# Fitting a nanobody to a charged and aromatic helical surface

A surface that mixes carboxylates, arginines and aromatic rings poses a chemical problem: a binder has to cover the rings while satisfying neighbouring charges of both signs. The helical site studied here, on a DUF357 domain-containing protein from Euryarchaeota, was such a surface, and the binder was a 123-residue nanobody. All structures and effects on binding were computed, with outcomes judged from a structure prediction model's scoring of the interface rather than measured.

Target sequence: MPAGCGAEIKPPEDKGCQVRRRAEARASPAPCFSQNSSEGKLEADLLSETVKWQKKAQDLYDNISGEDEFLENVSAYIRDCQYFLDRGDLIRAFEAIIWAWAWMEIGLHKGLLRQKA

Starting nanobody: QVQLVESGGGLVQAGGSLRLSCAASGFTSSSNAMGWYRQAPGKEREFVAAININIGSAYYADSVKGRFTISRDNAKNTVYLQMNSLKPEDTAVYYCAVGGSWARLDLGEGVYWGQGTQVTVSS

The two are predicted to dock like this:
């Protein structure tokens, strides 16, 4: 039941992990131990989510109109998503596309953007 | 129109530090990326660092990572480049740049440039 290895009641290495949150215990308690598979799964998940949101954002962007400044910002973030994807920087790519989505949601909510008919 | 005013360049010994500033005016809120390029004599202009002014995310060329830090003061529309552990290879004219996106800034498309400030690192 311990929780993580590693604390300081830290038994040496073998039980050494820090407490895992209980629900989070399976959150890959061995990323450094099974590093390739844990890192590979996180990377694949991030790529999959980024591509999914990229398509959603592009589809929404193609169907809105409104204030030029908001449209320019959205367009810039969508372009930067692909820029970072091309360079393998999944974190910046995901940041960019979520910001594009957020700008569109805020713009639609505040009436600065509108859906096209 | 967009104006970029760079300052902070100068002569410094290797291992020293300098802080560059770039104040922007006349730019709209759709100008989302600001950064720094440099050009040494006989070389092409190269990317140094940039920051997205809305997200706050920064990106660095490998040659300066860990030594240079870019930051922004949104209230002053000013971007700073803190340069530590300077090497003679950092000698160049440093240009501030502003563009609508990271991709555009990297590609030099629709980018506004400052006049440049000389940084000289002596051995």
């Amino acid at each position: 039941m311990p929780a993580g290895c590693g604390a300081e009641i830290k038994p040496p290495e073998d039980k050494g992990c820090q407490v895992r949150r209980r629900a989070e215990a399976r959150a890959s308690p061995a990323p450094c131990f099974s590093q390739n598979s844990s890192e590979g799964k996180l990377e694949a998940d991030l790529l999959s989510e980024t591509v999914k949101w990229q398509k959603k954002a592009q589809d929404l962007y193609d169907n809105i109109s409104g204030e030029d400044e908001f449209l320019e910002n959205v367009s810039a973030y969508i372009r930067d998503c692909q820029y970072f994807l091309d360079r393998g920087d999944l974190i910046r790519a995901f940041e960019a596309i979520i910001w594009a989505w957020a700008w569109m949601e805020i713009g639609l909510h505040k009436g600065l953007l509108r859906q096209k008919a | 129109q967009v104006q970029l005013v760079e300052s902070g360049g100068g002569l410094v010994q290797a291992g020293g530090s300098l802080r560059l500033s770039c104040a922007a005016s006349g730019f709209t809120s759709s100008s989302n990326a600001m950064g720094w390029y440099r050009q040494a004599p006989g070389k092409e202009r190269e990317f140094v660092a940039a920051i997205n002014i809305n997200i706050g995310s920064a990106y660095y060329a490998d040659s300066v990572k860990g030594r240079f830090t870019i930051s922004r003061d949104n209230a002053k529309n000013t971007v700073y480049l803190q340069m530590n552990s300077l090497k003679p290879e950092d000698t160049a004219v440093y240009y501030c740049a502003v563009g609508g996106s990271w991709a555009r800034l990297d590609l030099g498309e629709g980018v506004y440039w400052g006049q440049g400030t000389q940084v000289t690192v002596s051995s």

Numbering is sequential along each chain, not by an antibody scheme. All mutations were in the nanobody's binding loops, CDR1 to CDR3, and residues are the nanobody's unless identified as the target's. Each variant was made from and compared with the parent sequence, the best design up to that point.

## 1. S57A and W102L

The variant carrying S57A and W102L was a poorer predicted binder. In CDR2, Ser57 had hydrogen-bonded to target Glu95. In CDR3, Trp102 had lain against target Asp80, Tyr83 and Phe84, with a backbone hydrogen bond to Asp80. The variant could not be placed reliably, and the loss could not be assigned to either mutation.

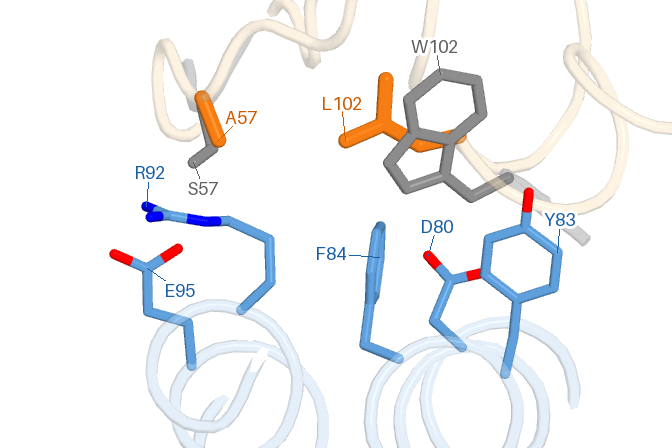
W102L and S57A near target Asp80, Tyr83, Phe84 and Glu95, with old side chains gray, new ones orange and target residues blue. These views use one predicted model apiece and draw its polar contacts as dashes; the text goes by what most predictions agree on, which may be fewer bonds.

## 2. S29L

S29L, in CDR1, left predicted binding about the same. Ser29 had hydrogen-bonded to target Glu69. Leucine bonded to it through the backbone and settled against target Glu69, Phe70 and Trp103. The new nonpolar contact may only have offset the lost hydroxyl, and the parent sequence stayed.

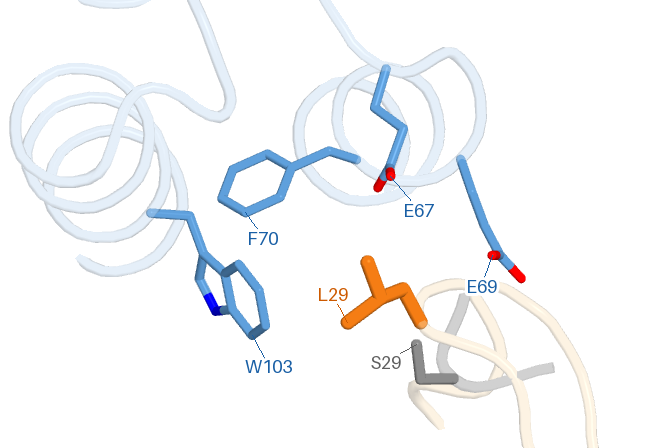
S29L beside target Glu69, Phe70 and Trp103.

## 3. G100R and R104A

Together, G100R and R104A in CDR3 gave a better predicted binder, which became the parent sequence. Gly100 had only grazed target Ala76, whereas arginine leaned on it and formed a salt bridge with target Glu72. Ala104 removed a positive charge from beside target Arg79, which now paired with the nanobody's Glu109. Both changes plausibly improved charge matching, but neither was tested alone.

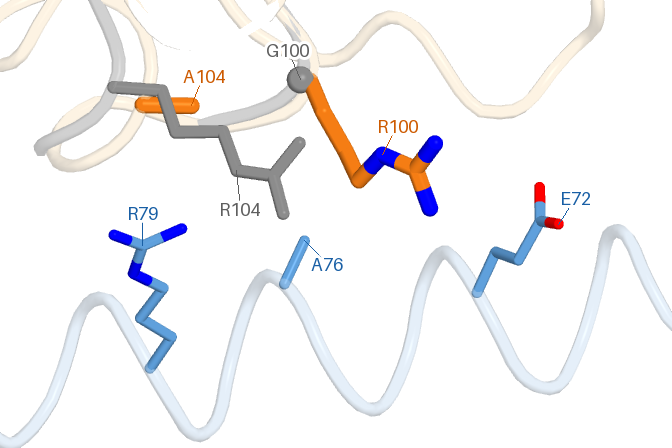
G100R and R104A near target Glu72, Ala76 and Arg79, with the old binder laid onto the new pose.

## 4. Y59E and A103G

Y59E with A103G was inferior by the score. Tyr59, in CDR2, had scarcely reached target Arg92, while Ala103 had nestled against target Arg79 and Tyr83 and made a backbone hydrogen bond to target Asp80. No dependable binding geometry emerged. Losing the alanine's methyl group may have loosened the loop, though the new glutamate could also have been responsible.

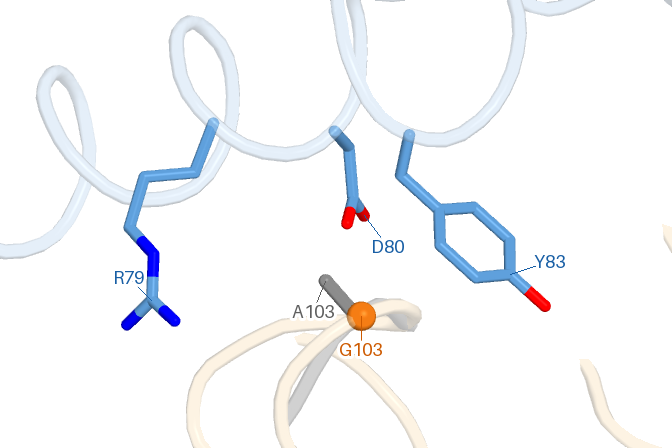
A103G near target Arg79, Asp80 and Tyr83.

## 5. S29L

On the new parent sequence, S29L again made no appreciable difference to the score and was not kept. The binder shifted, trading serine's hydrogen bonds to target Glu69 and Asn73 for leucine's contact with those residues and with target Phe70 and Trp103. The exchange appeared to be an even one.

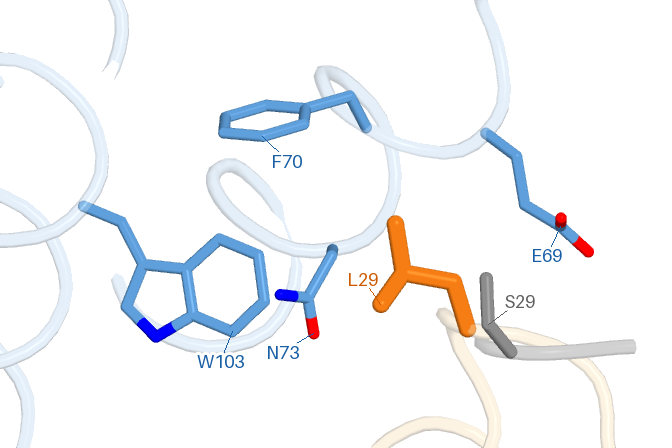
S29L among target Glu69, Phe70, Asn73 and Trp103.

## 6. A103R

A103R was expected to be a weaker binder. Arginine preserved alanine's contacts but brought a positive charge close to target Arg79. The binder moved, and although Arg100 gained a salt bridge to target Glu69, Glu109 lost its own to Arg79. Repulsion between like charges was a likely cause.

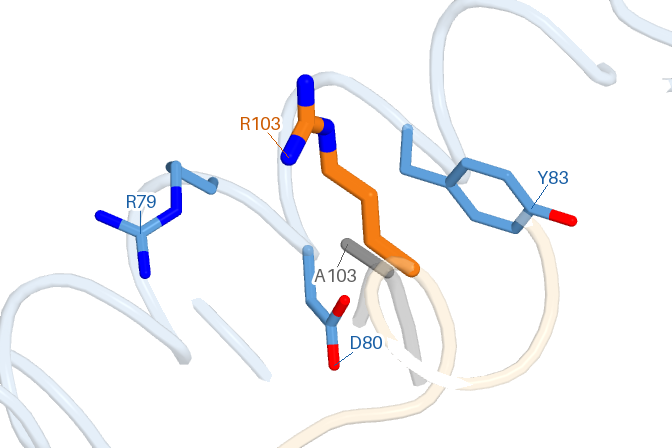
A103R near target Arg79, Asp80 and Tyr83, with the old binder laid onto the new pose.

## 7. S57H and E109Q

Combining S57H and E109Q produced a poorer predicted binder. In a shifted pose, His57 retained serine's hydrogen bond to target Glu95 and added close contact with it. Gln109 offered target Arg79 only a neutral hydrogen bond in place of a salt bridge. That weaker pairing may have been the cost, although histidine's bulk could not be excluded.

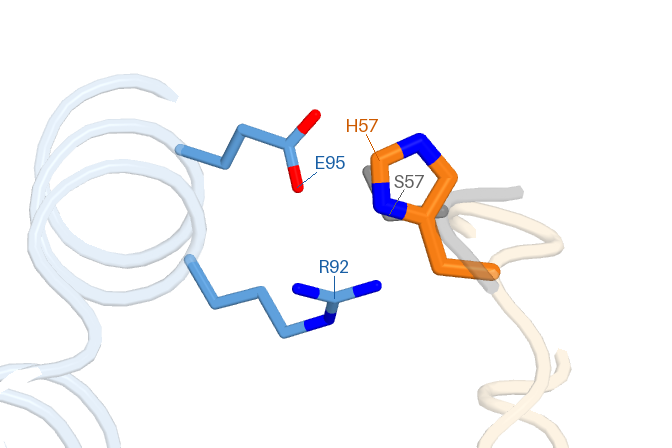
S57H beside target Arg92 and Glu95.

## 8. S30E and I55K

The S30E and I55K variant was inferior by the score. In CDR2, Lys55 kept isoleucine's contacts with target Tyr77 and Trp99 and added a salt bridge to target Glu95. In CDR1, however, Ser30's hydrogen bond to target Glu72 was lost, and Glu30 only skimmed target Asn73 and Trp103 as the binder moved. An acid may have been unwelcome near the target's glutamates, and the new salt bridge did not rescue the pair.

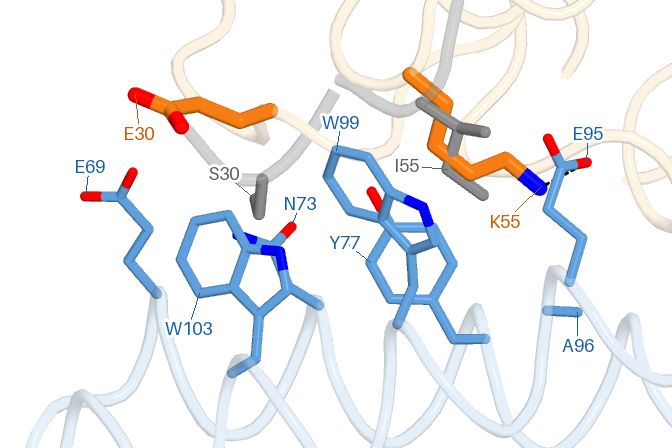
I55K and S30E near target Glu69, Asn73, Tyr77, Glu95, Trp99 and Trp103.

## 9. Y59F

Y59F was essentially level with the parent sequence in predicted binding and was not adopted. Tyrosine had made marginal contact with target Arg92, and phenylalanine rested against target Phe84. The hydroxyl seemed dispensable at this stage, and the ring contact brought no clear benefit.

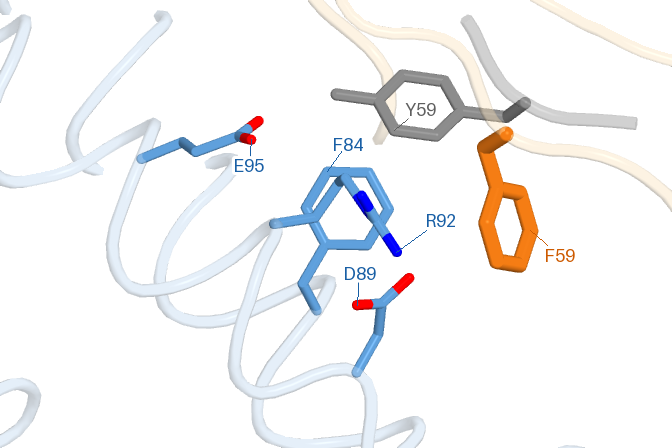
Y59F near target Phe84, Arg92 and Glu95.

## 10. A104L

With A104L, the nanobody was expected to be a weaker binder. Leucine pressed against target Arg79, which alanine had hardly reached. Glu109 lost its salt bridge to that arginine, and Ser29 its hydrogen bond to target Glu69. Since the bridge had also been absent with Arg104, a large side chain here probably obstructed it.

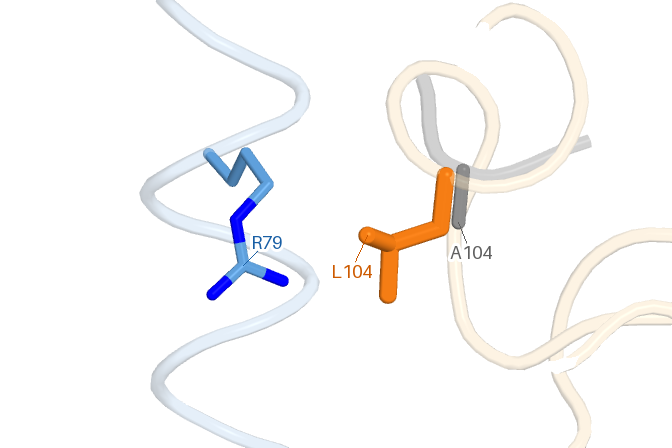
A104L beside target Arg79.

## 11. D106V

D106V, in CDR3, yielded a poorer predicted binder. Asp106 had lain against target Tyr83, hydrogen-bonded to it and formed a salt bridge with target Arg87. Valine could make neither polar interaction, and the variant's placement was uncertain. Either that loss or valine's branched shape might have been responsible.

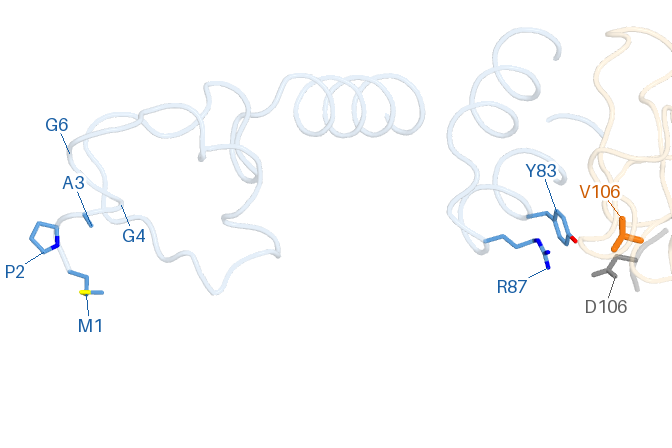
D106V near target Tyr83, Arg87 and the target's N-terminal residues.

## 12. S101A and E109S

S101A paired with E109S was inferior by the score. In CDR3, Ala101 contacted target Ala76 as serine had, but Ser109 had no lasting partner in place of target Arg79. The binder shifted, and Ile55 left target Tyr77. This again suggested that Glu109's charge mattered, without isolating it.

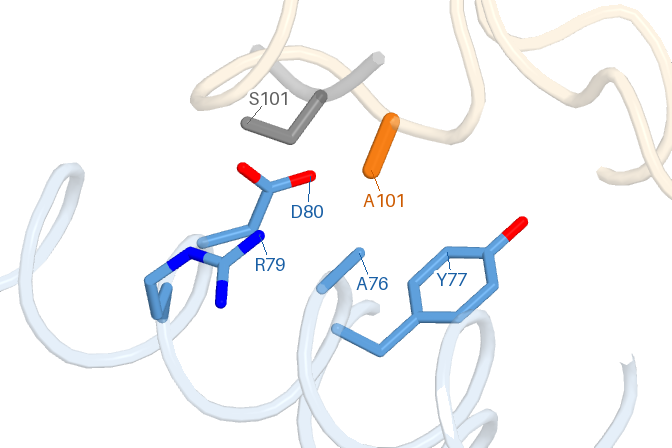
S101A near target Ala76, Tyr77, Arg79 and Asp80.

## 13. I55L and Y59H

Introducing I55L and Y59H made the nanobody a poorer predicted binder. Ile55 had spanned target Tyr77 and Trp99, but in the altered pose leucine reached only Trp99. His59 met target Phe84, as phenylalanine had without penalty. That pointed tentatively to the shape of residue 55, though histidine's polarity might also have mattered.

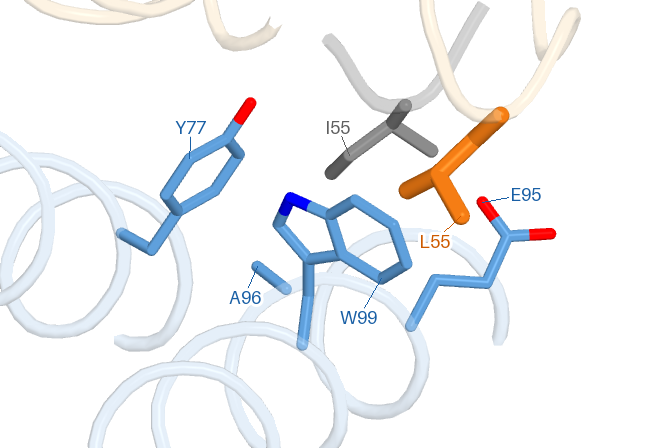
I55L near target Tyr77, Glu95, Ala96 and Trp99.

## 14. S57K and D106V

S57K with D106V was expected to be a far weaker binder. The mutations removed Ser57's hydroxyl, a partner for target Glu95, and Asp106's carboxylate, a partner for target Tyr83 and Arg87. No trustworthy pose was found. D106V alone had cost less, so lysine probably added to the damage despite the nearby glutamate.

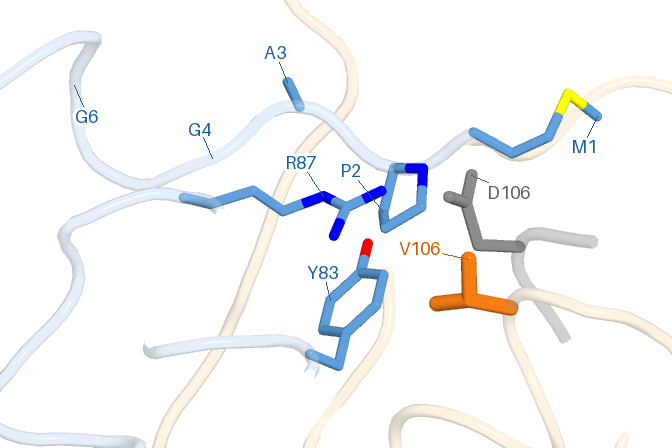
D106V near target Tyr83, Arg87 and the target's N-terminal residues.

## 15. S101G

S101G was superior by the score and became the parent sequence. Serine had sat against target Ala76, whereas glycine only brushed that residue and target Asp80. The binder repositioned, bringing Ser30 against target Asn73. Local contacts did not explain the gain, but glycine may have let CDR3 adopt a better-fitting conformation.

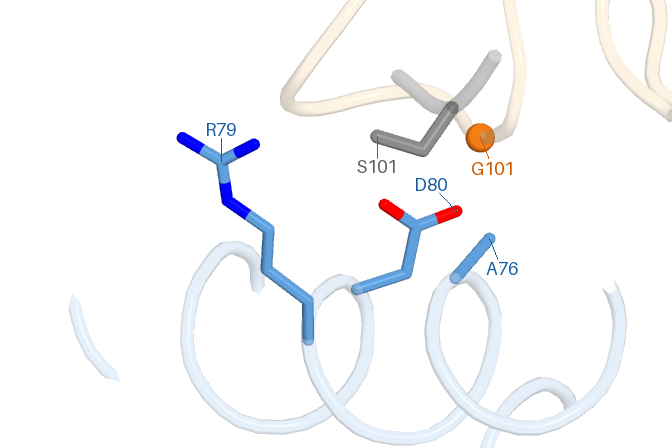
S101G near target Ala76, Arg79 and Asp80.

## 16. S29L

In this background, S29L gave a better predicted binder and was carried forward. Ser29 by now had no persistent target contact. Leucine fitted against target Phe70, Asn73 and Trp103, and with a shift in pose Ser30 gained a backbone hydrogen bond to target Glu69. The mutation probably paid off because serine no longer had hydrogen bonds to give up.

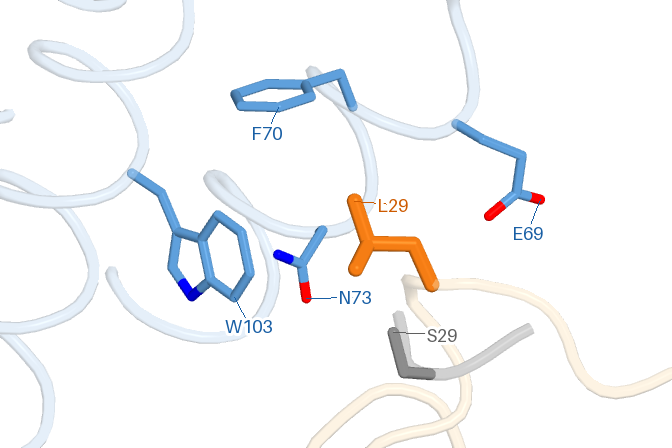
S29L among target Glu69, Phe70, Asn73 and Trp103, with the old binder laid onto the new pose.

## 17. S30P and Y59N

The variant with S30P and Y59N was expected to be a weaker binder. Ser30 had hydrogen-bonded to target Glu69 through both side chain and backbone. Proline, lacking a hydroxyl and an amide hydrogen, met only target Trp103, and Leu29 lost its hold on target Asn73 and Trp103. Residue 59 went from fleeting contact to nothing stable, so disruption of CDR1 was the likelier cause.

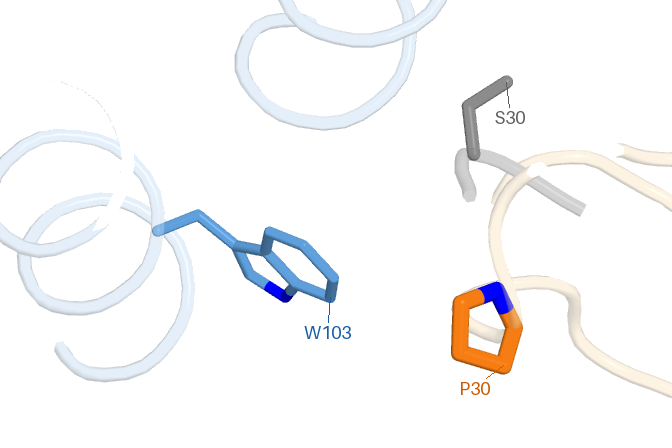
S30P beside target Trp103, with the old binder laid onto the new pose.

## 18. S31M

S31M, in CDR1, was superior by the score and entered the parent sequence. The pose shifted, but neither serine nor methionine engaged the target consistently, so the contacts left this gain unexplained.

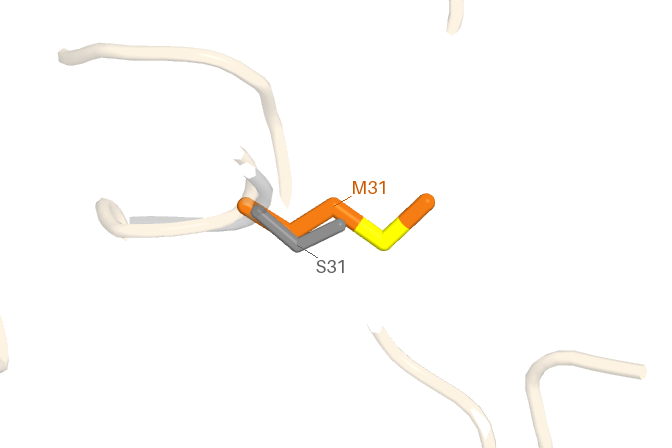
S31M, with no target residue close enough to be drawn.

## 19. W102I and D106A

W102I and D106A together made a better predicted binder, and both were kept. Ile102 preserved the backbone hydrogen bond to target Asp80 and the contact with target Phe84, but left target Tyr83. Ala106 stayed against Tyr83 without aspartate's hydrogen bond, and Tyr59 gained contact with that ring.

Asp106 had already lost its salt bridge to target Arg87, which may explain why it could now be replaced. The smaller side chains perhaps made room for Tyr59, but their contributions were not separated.

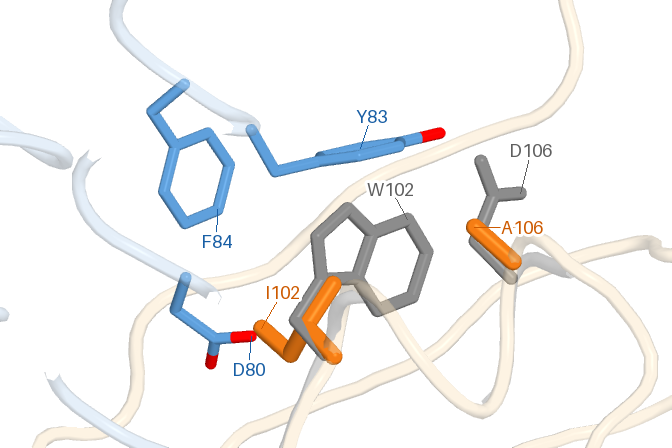
W102I and D106A near target Asp80, Tyr83 and Phe84.

## The resulting design

The best design carried S29L, S31M, G100R, S101G, W102I, R104A and D106A. It was a far better predicted binder than the starting nanobody, and its interface was modelled with confidence.

Final sequence: QVQLVESGGGLVQAGGSLRLSCAASGFTLSMNAMGWYRQAPGKEREFVAAININIGSAYYADSVKGRFTISRDNAKNTVYLQMNSLKPEDTAVYYCAVGRGIAALALGEGVYWGQGTQVTVSS

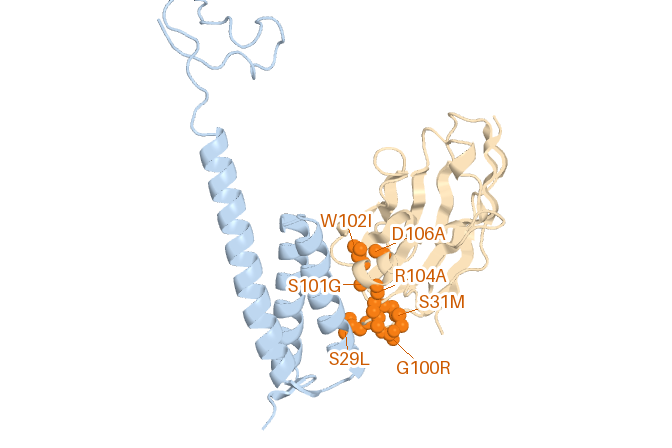
The whole final complex, with the target pale blue, the binder pale orange and side chains that differ from the start as orange spheres.

## What this target wants from a binder

The predictions favored matched charges in CDR3: Arg100 opposite target Glu72, and Glu109 opposite target Arg79. They favored small residues nearby, namely Gly101, Ala103 and Ala104, with the backbone at 102 and 103 hydrogen-bonded to target Asp80.

The target's aromatic rings were best covered by nonpolar side chains: Leu29 on Phe70 and Trp103, Ile55 on Tyr77 and Trp99, Ile102 on Phe84, and Ala106 and Leu107 on Tyr83. Neutral hydrogen-bonding groups completed the modelled interface. Thr28 and Ser30 met target Glu69, Asn32 met target Asn73, Asn52 and Asn54 met target Tyr77, Ser57 met target Glu95, and Tyr59 met target Tyr83 and Arg87.

The predictions disfavored positive charge or bulk beside target Arg79, and valine at 106. Less certainly, because the mutations came in pairs, they disfavored replacing Ser30, Ile55, Ser57 or Glu109. Preferences also depended on context, since leucine at 29 was favored only once the serine there had lost its partners.